Researcher: The target is a bacterial UPF0033 domain-containing protein.

Target sequence: MSSQVIEIDCRGLLCPEPVIRVRKVLEQIEKGTVVAFVDAGAPKENVSRMAKSMGYYVEIEQIEDGFKITIKK

Starting nanobody, numbered sequentially along the chain: QVQLVESGGGLVQAGGSLRLSCAASGSDSDYYGDGWYRQAPGKQRELVATIDKYGHTRYADSVKGRFTISRDNAKNTVYLQMNSLKPEDTAVYYCRHREREGPVLISYWGQGTQVTVSS

Modeller: All structures and binding effects here are model predictions, and experiments might show otherwise.

Researcher: The first step is P103H. In the binder's CDR3, Pro103 rests against the target's Leu13 and Arg21. How does this change affinity?

Modeller: The prediction is that it falls, so the starting design remains the parent. His103 keeps Leu13 but loses Arg21, and the binder's Glu101 and Val104 also lose packing. Proline's rigid ring may help hold the loop in shape.

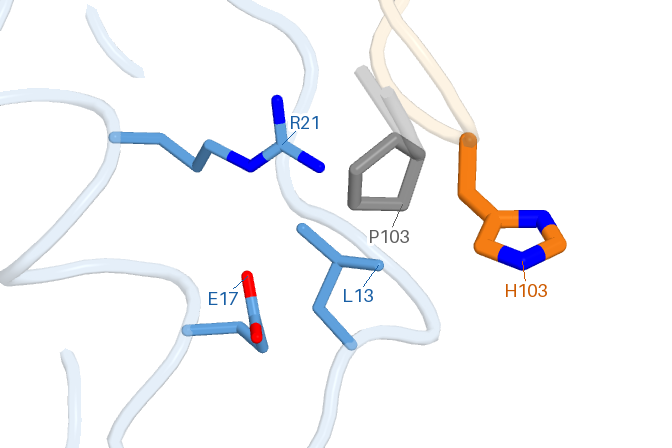
P103H beside target Leu13, Glu17 and Arg21, with the old side chain gray, the new one orange and target residues blue. These views use one predicted model apiece and draw its polar contacts as dashes; the text goes by what most predictions agree on, which may be fewer bonds.

Researcher: Glu101 forms a salt bridge with target Lys24, and Ser107 pairs its backbone with target Glu7. Would an E101Y/S107W variant lose grip?

Modeller: Yes, its predicted grip loosens greatly. The model cannot place it reliably, so its contacts are unknown. Lost charge or added bulk could be responsible.

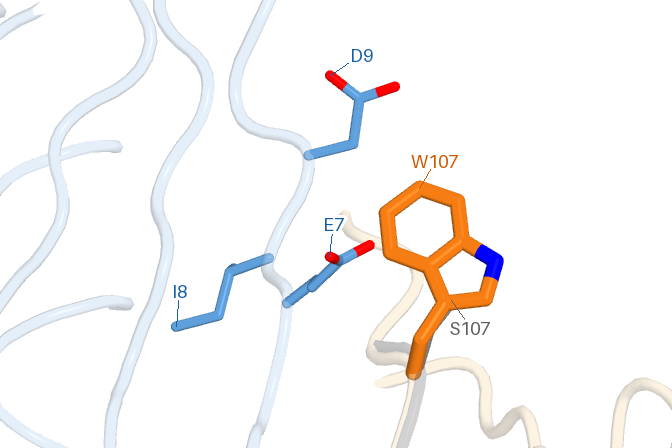
S107W near target Glu7, Ile8 and Asp9.

Researcher: Val104 touches target Ile8 and Arg21, while Tyr108 lies against target Ile6. How would binding shift with V104F/Y108Q?

Modeller: It is expected to weaken sharply. Again the binding position is uncertain, and the two substitutions cannot be separated.

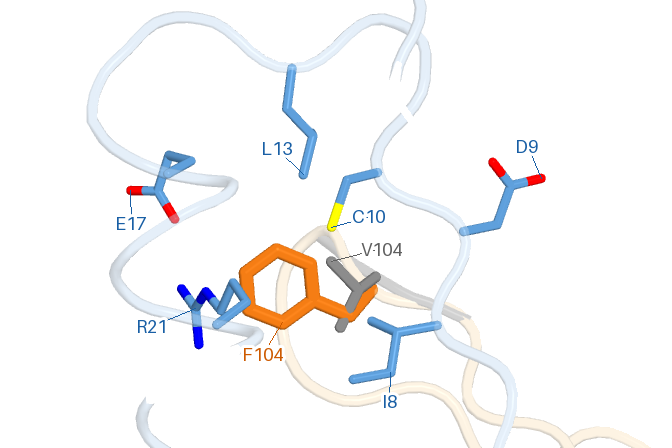
V104F, laid onto the parent's pose, near target Ile8, Leu13 and Arg21.

Researcher: What does V104W alone do to affinity, replacing that valine against target Ile8 and Arg21?

Modeller: It lowers predicted affinity severely, leaving no trustworthy arrangement of the complex. Both variants with an aromatic here fare badly, which suggests room for a compact side chain but not a large ring.

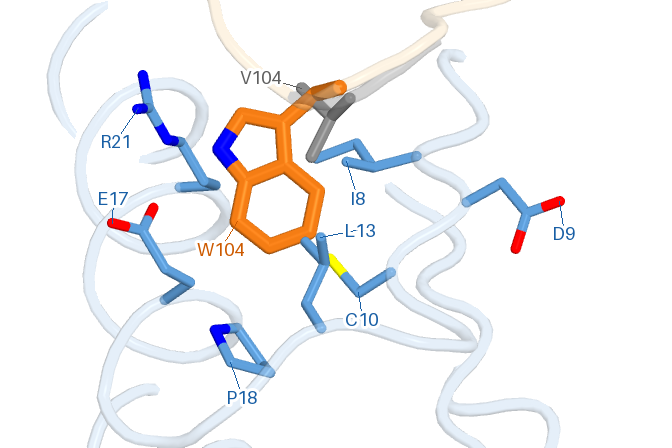
V104W, laid onto the parent's pose, near target Ile8, Leu13, Pro18 and Arg21.

Researcher: Take S107N/Y108Q, where the serine bonds to target Glu7's backbone and the tyrosine covers target Ile6. Would the grip loosen?

Modeller: Yes, considerably, according to the model, which finds no dependable fit. Glutamine may be a poor substitute for a ring against isoleucine, though this pair does not isolate it.

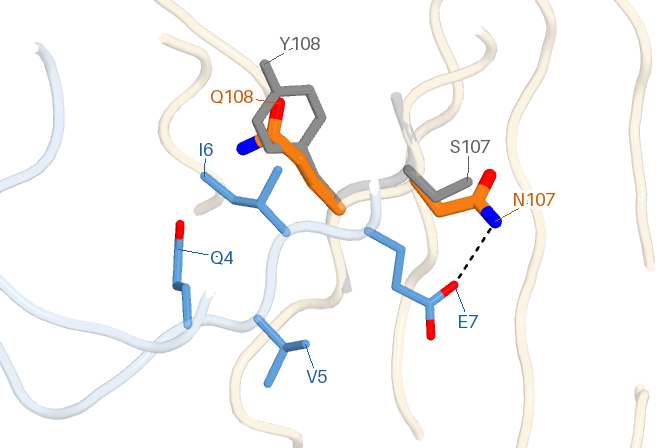
S107N/Y108Q beside target Gln4, Val5, Ile6 and Glu7.

Researcher: Ser29 in CDR1 has no lasting target contact, and Ile106 in CDR3 only grazes target Ile6, Glu7, Ile8 and Val25. How would binding respond to S29G/I106F?

Modeller: It is predicted to strengthen, and this variant becomes the parent. Phe106 settles against target Ile8, while Gly29 makes no steady contact. The binder's Gln1 gains a hydrogen bond to target Gln28, and its Arg96 a salt bridge to target Glu7. Glu101 trades target Lys24 for a backbone hydrogen bond to target Arg21, which Pro103 no longer touches. The ring plausibly fills hydrophobic space between the target's strand and helix, but glycine's share is unknown.

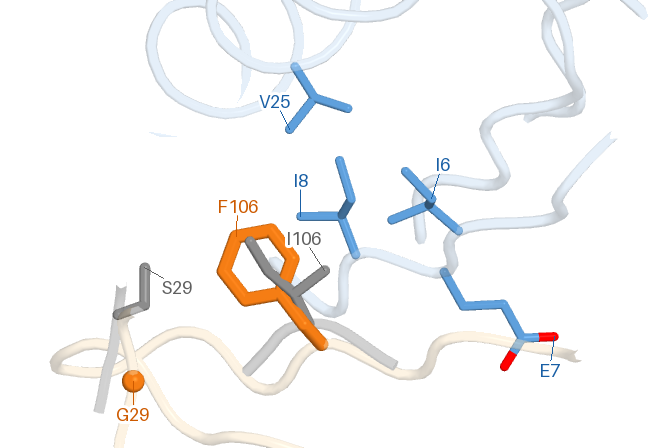
The S29G/I106F variant, with target Ile6, Glu7, Ile8 and Val25 drawn.

Researcher: How does Y108R affect affinity, given the tyrosine's contact with target Ile6?

Modeller: Computed affinity drops steeply, and the parent stays. Arg108 still lies against Ile6, so the contacts alone do not explain it. A flexible, charged chain may cover that hydrophobic residue less well than a flat ring.

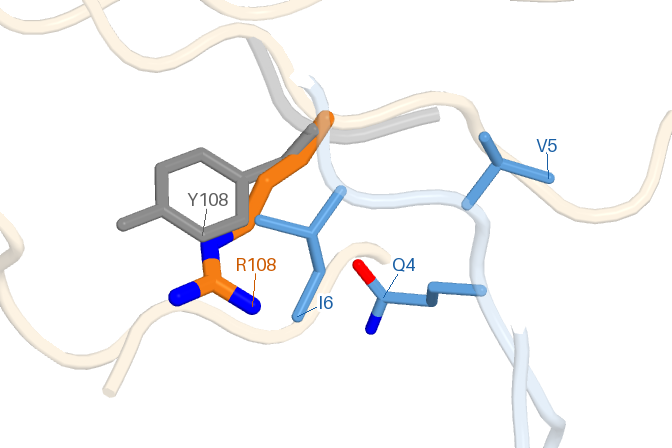
Y108R beside target Gln4, Val5 and Ile6.

Researcher: Phe106 and Tyr108 sit against target Ile8 and Ile6, respectively. If F106V/Y108V were made, would it lose grip?

Modeller: Yes, the predicted loss is large, and no reliable complex emerges. Valine is hydrophobic too, so size or shape probably matters at one or both positions.

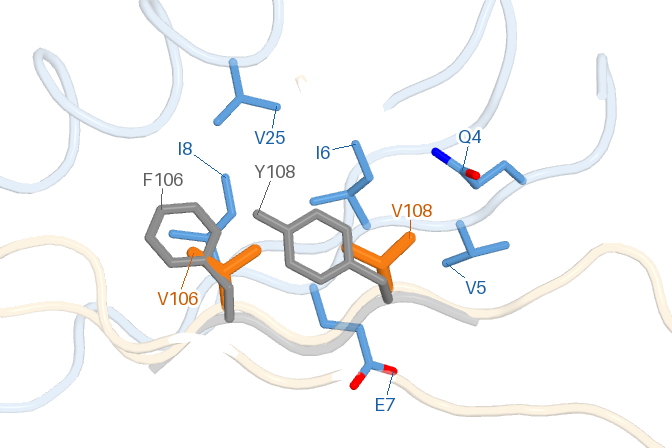
F106V/Y108V near target Ile6, Ile8 and Val25.

Researcher: Tyr54 in CDR2 makes no steady contact with the target. How would binding shift with Y54G?

Modeller: It is not expected to shift, and the parent is kept. Gly54 makes no steady contact either, so the position seems to lie outside the interface.

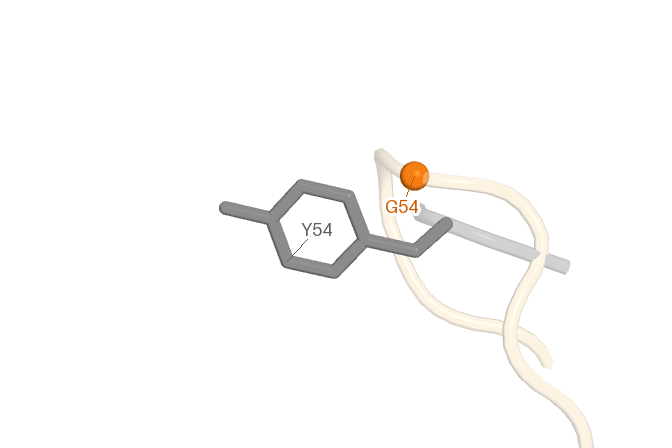
Y54G, with no target residue close enough to draw.

Researcher: Pro103 touches target Leu13, and Leu105 pairs its backbone with target Asp9. What does P103Y/L105R do to affinity?

Modeller: Predicted affinity is about level, so neither substitution is carried forward. Arg105 keeps the backbone pairing, adds packing and a salt bridge with Asp9, and hydrogen-bonds to target Arg11's backbone. Tyr103 only brushes Asp9 and Leu13, and the binder's Gln1 loses target Gln28. Gains and losses may cancel.

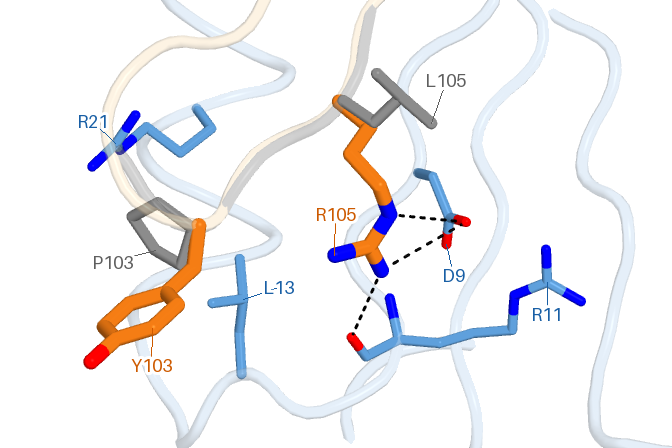
P103Y/L105R beside target Asp9, Arg11, Leu13 and Arg21.

Researcher: Arg96 in CDR3 has the salt bridge with target Glu7. Would R96Y loosen the grip?

Modeller: Yes, the modelled grip loosens, so arginine stays. Tyr96 hardly reaches Glu7, and the binder's Ser107 stops nestling against it. A long, positive side chain seems better suited to this acidic spot.

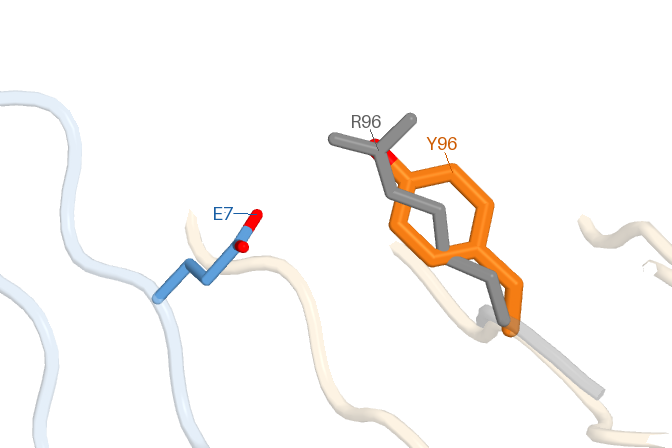
R96Y beside target Glu7.

Researcher: How would binding shift with L105R alone, replacing the leucine whose backbone bonds to target Asp9?

Modeller: The model has it strengthening, making this the new parent. Arg105 retains the backbone bond, lies along Asp9 in a salt bridge and reaches target Arg11's backbone. Complementary charge likely explains the gain, which comes even though the binder's Arg96 loses its bridge to target Glu7. This also suggests that P103Y offsets the benefit in the earlier pair.

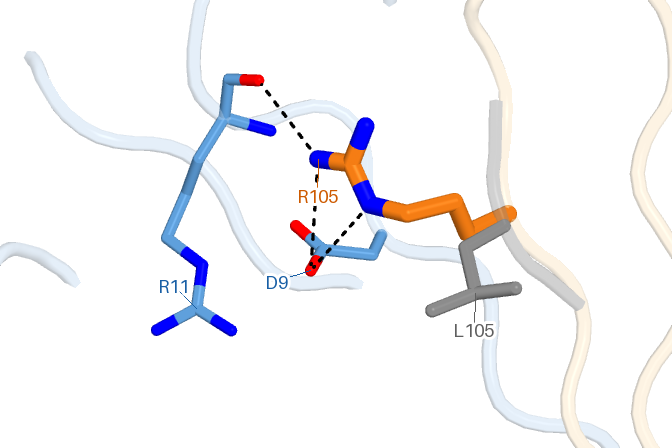
L105R beside target Asp9 and Arg11.

Researcher: Neither Tyr54 nor His56 in CDR2 holds a steady target contact. How does Y54G/H56K change affinity?

Modeller: It leaves predicted affinity much the same, and the parent stands. Neither new residue engages the target. The binder's Gln111 picks up a contact with target Met1, without evident benefit.

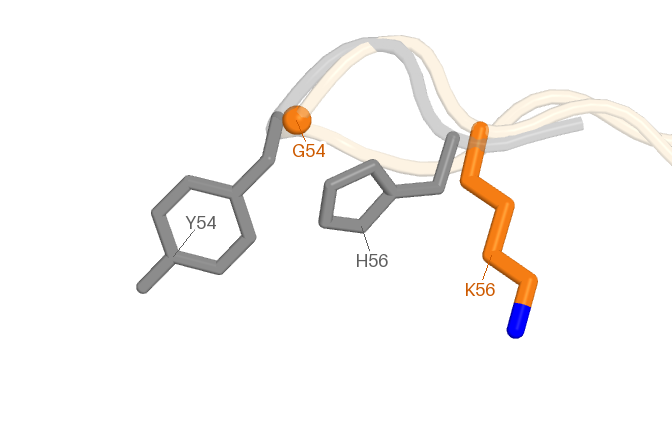
Y54G/H56K, with no target residue near enough to show.

Researcher: Ser107 pairs with and rests against target Glu7, and Tyr108 covers target Ile6. Would S107T/Y108D cost the binder its grip?

Modeller: Yes, much of it in the prediction, and the binder's placement becomes uncertain. A short, charged aspartate seems ill suited to Ile6, in line with the other replacements of Tyr108, although threonine may contribute.

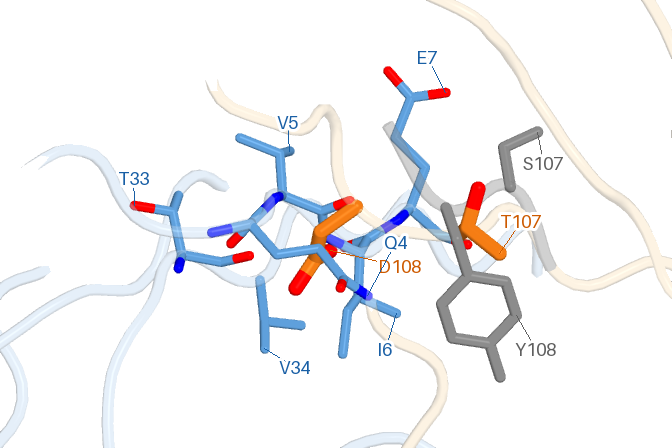
S107T/Y108D, laid onto the parent's pose, near target Val5, Ile6 and Glu7.

Researcher: Glu101's backbone bonds to target Arg21, and Phe106 here contacts target Ile8 and Val25. What happens to binding with E101F/F106S?

Modeller: It is predicted to weaken greatly. Phe101 leans on Arg21 without the hydrogen bond, and Ser106 only skims target Glu7, Ile8 and Arg21. The binder's Arg96 regains its bridge to Glu7, while Ser107 loses its packing there. Leaving Ile8 poorly covered is a likely cost, but both substitutions may matter.

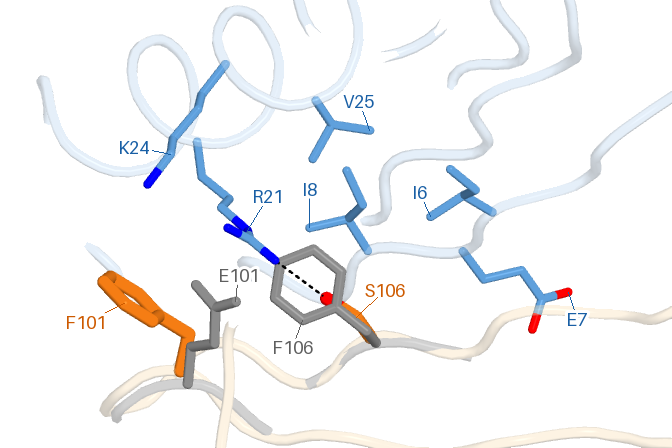
E101F/F106S near target Ile8, Arg21, Lys24 and Val25.

Researcher: How does Y54G/E101D change affinity? Tyr54 is clear of the target, and Glu101 has that backbone bond to target Arg21.

Modeller: It raises predicted affinity, and both substitutions pass into the parent. Asp101 keeps the backbone bond and adds a salt bridge with Arg21. Gly54 has no steady contact, and Y54G alone is neutral in an earlier parent, so aspartate is the likelier cause. Its shorter chain may place the polar end better against Arg21.

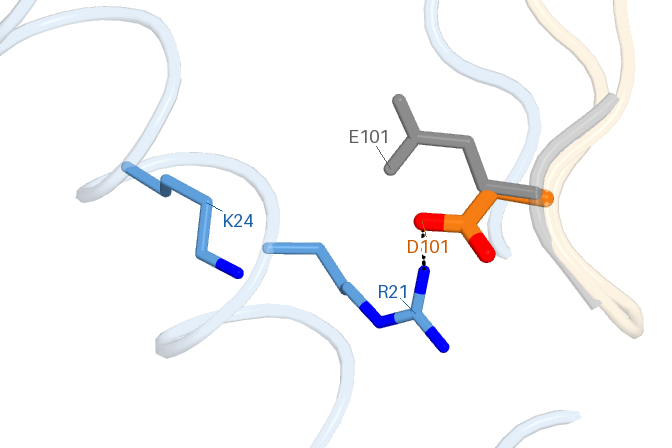
E101D beside target Arg21 and Lys24.

Researcher: With Pro103 against target Leu13 and Tyr108 against target Ile6, would a P103V/Y108R variant lose grip?

Modeller: Yes, its computed grip is far looser. Both new residues keep those partners, and the binder's Val104 gains contact with target Ile8 and Leu13. However, the binder's Val2 and Asp101 lose their backbone hydrogen bonds to target Gln4 and Arg21. Y108R is very costly alone in an earlier parent, so it could account for much of this.

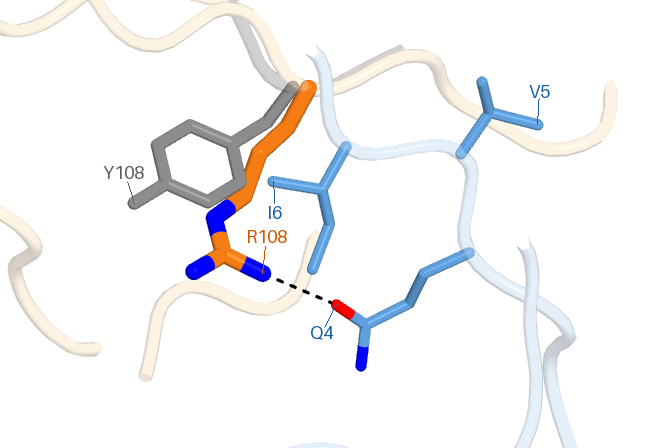
Y108R beside target Gln4, Val5 and Ile6.

Researcher: Asp101 has its backbone bond and salt bridge to target Arg21, and Ser107 lies paired with target Glu7. How would binding shift with D101N/S107N?

Modeller: Little shift is predicted, so the parent is retained. Asn101 replaces the salt bridge with a hydrogen bond, and Asn107 adds a hydrogen bond to Glu7, with both keeping their backbone bonds. Either a short polar residue suffices at 101, or the two effects cancel. Asparagine being tolerated at 107 also points to Y108Q as the main cost in S107N/Y108Q.

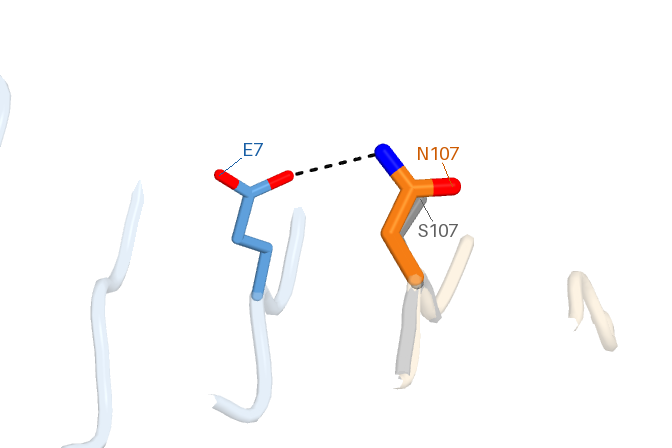
S107N beside target Glu7.

Researcher: What does F106N do to affinity, replacing the ring against target Ile8?

Modeller: It sharply reduces predicted affinity. Asn106 makes only glancing contact with target Glu7 and Ile8. As a lone substitution, it supports the inference that this site needs a large hydrophobic side chain.

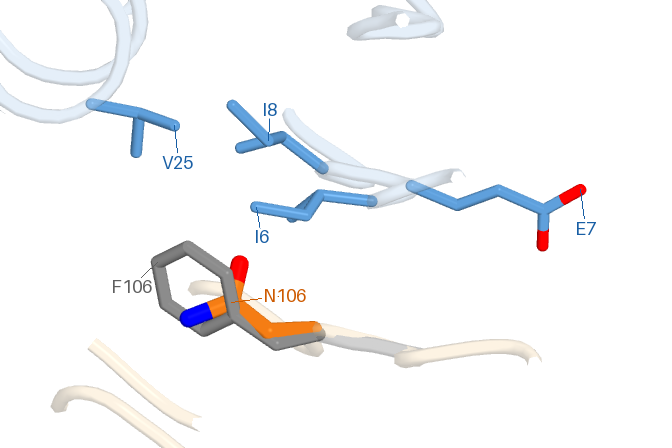
F106N near target Ile6, Glu7, Ile8 and Val25.

Researcher: Which design comes out best, and what does this target want from a binder?

Modeller: The best carries S29G/Y54G/E101D/L105R/I106F. Its predicted binding is far stronger than the starting design's, and its interface is modelled with confidence.

Final sequence: QVQLVESGGGLVQAGGSLRLSCAASGSDGDYYGDGWYRQAPGKQRELVATIDKGGHTRYADSVKGRFTISRDNAKNTVYLQMNSLKPEDTAVYYCRHRERDGPVRFSYWGQGTQVTVSS

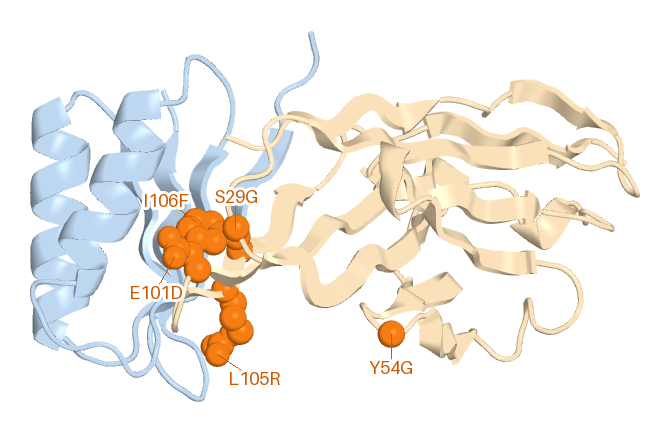
The whole final complex, with the target pale blue, the binder pale orange and the side chains that differ from the start as orange spheres.

Modeller: The predictions favor a binder that runs alongside the target's strand. CDR3's Arg105 and Ser107 and the framework's Trp109 pair their backbones with target Asp9, Glu7 and Val5. At the binder's N terminus, Gln1 and Val2 hydrogen-bond to target Gln28 and Gln4.

Along that strand, they favor aromatic rings against the hydrophobic residues: Phe106 on target Ile8 and Tyr108 on target Ile6. The acidic residues suit positive partners, with Arg105 at target Asp9 and Arg96 at target Glu7. Position 107 does well with serine and appears to accept asparagine.

Toward the target's helix, the preference is for compact side chains. Aspartate, or possibly asparagine, at 101 and valine at 104 meet target Arg21, while proline at 103 rests on Leu13 in a target loop. Binder positions 29, 54 and 56 make no steady contact, and nothing shows the new glycines helping by themselves.

The predictions argue against small polar residues at 106, large rings at 104, tyrosine at 96 and replacing Pro103. Every variant that gives up Tyr108 is predicted to bind far more weakly, even when the contact with target Ile6 survives.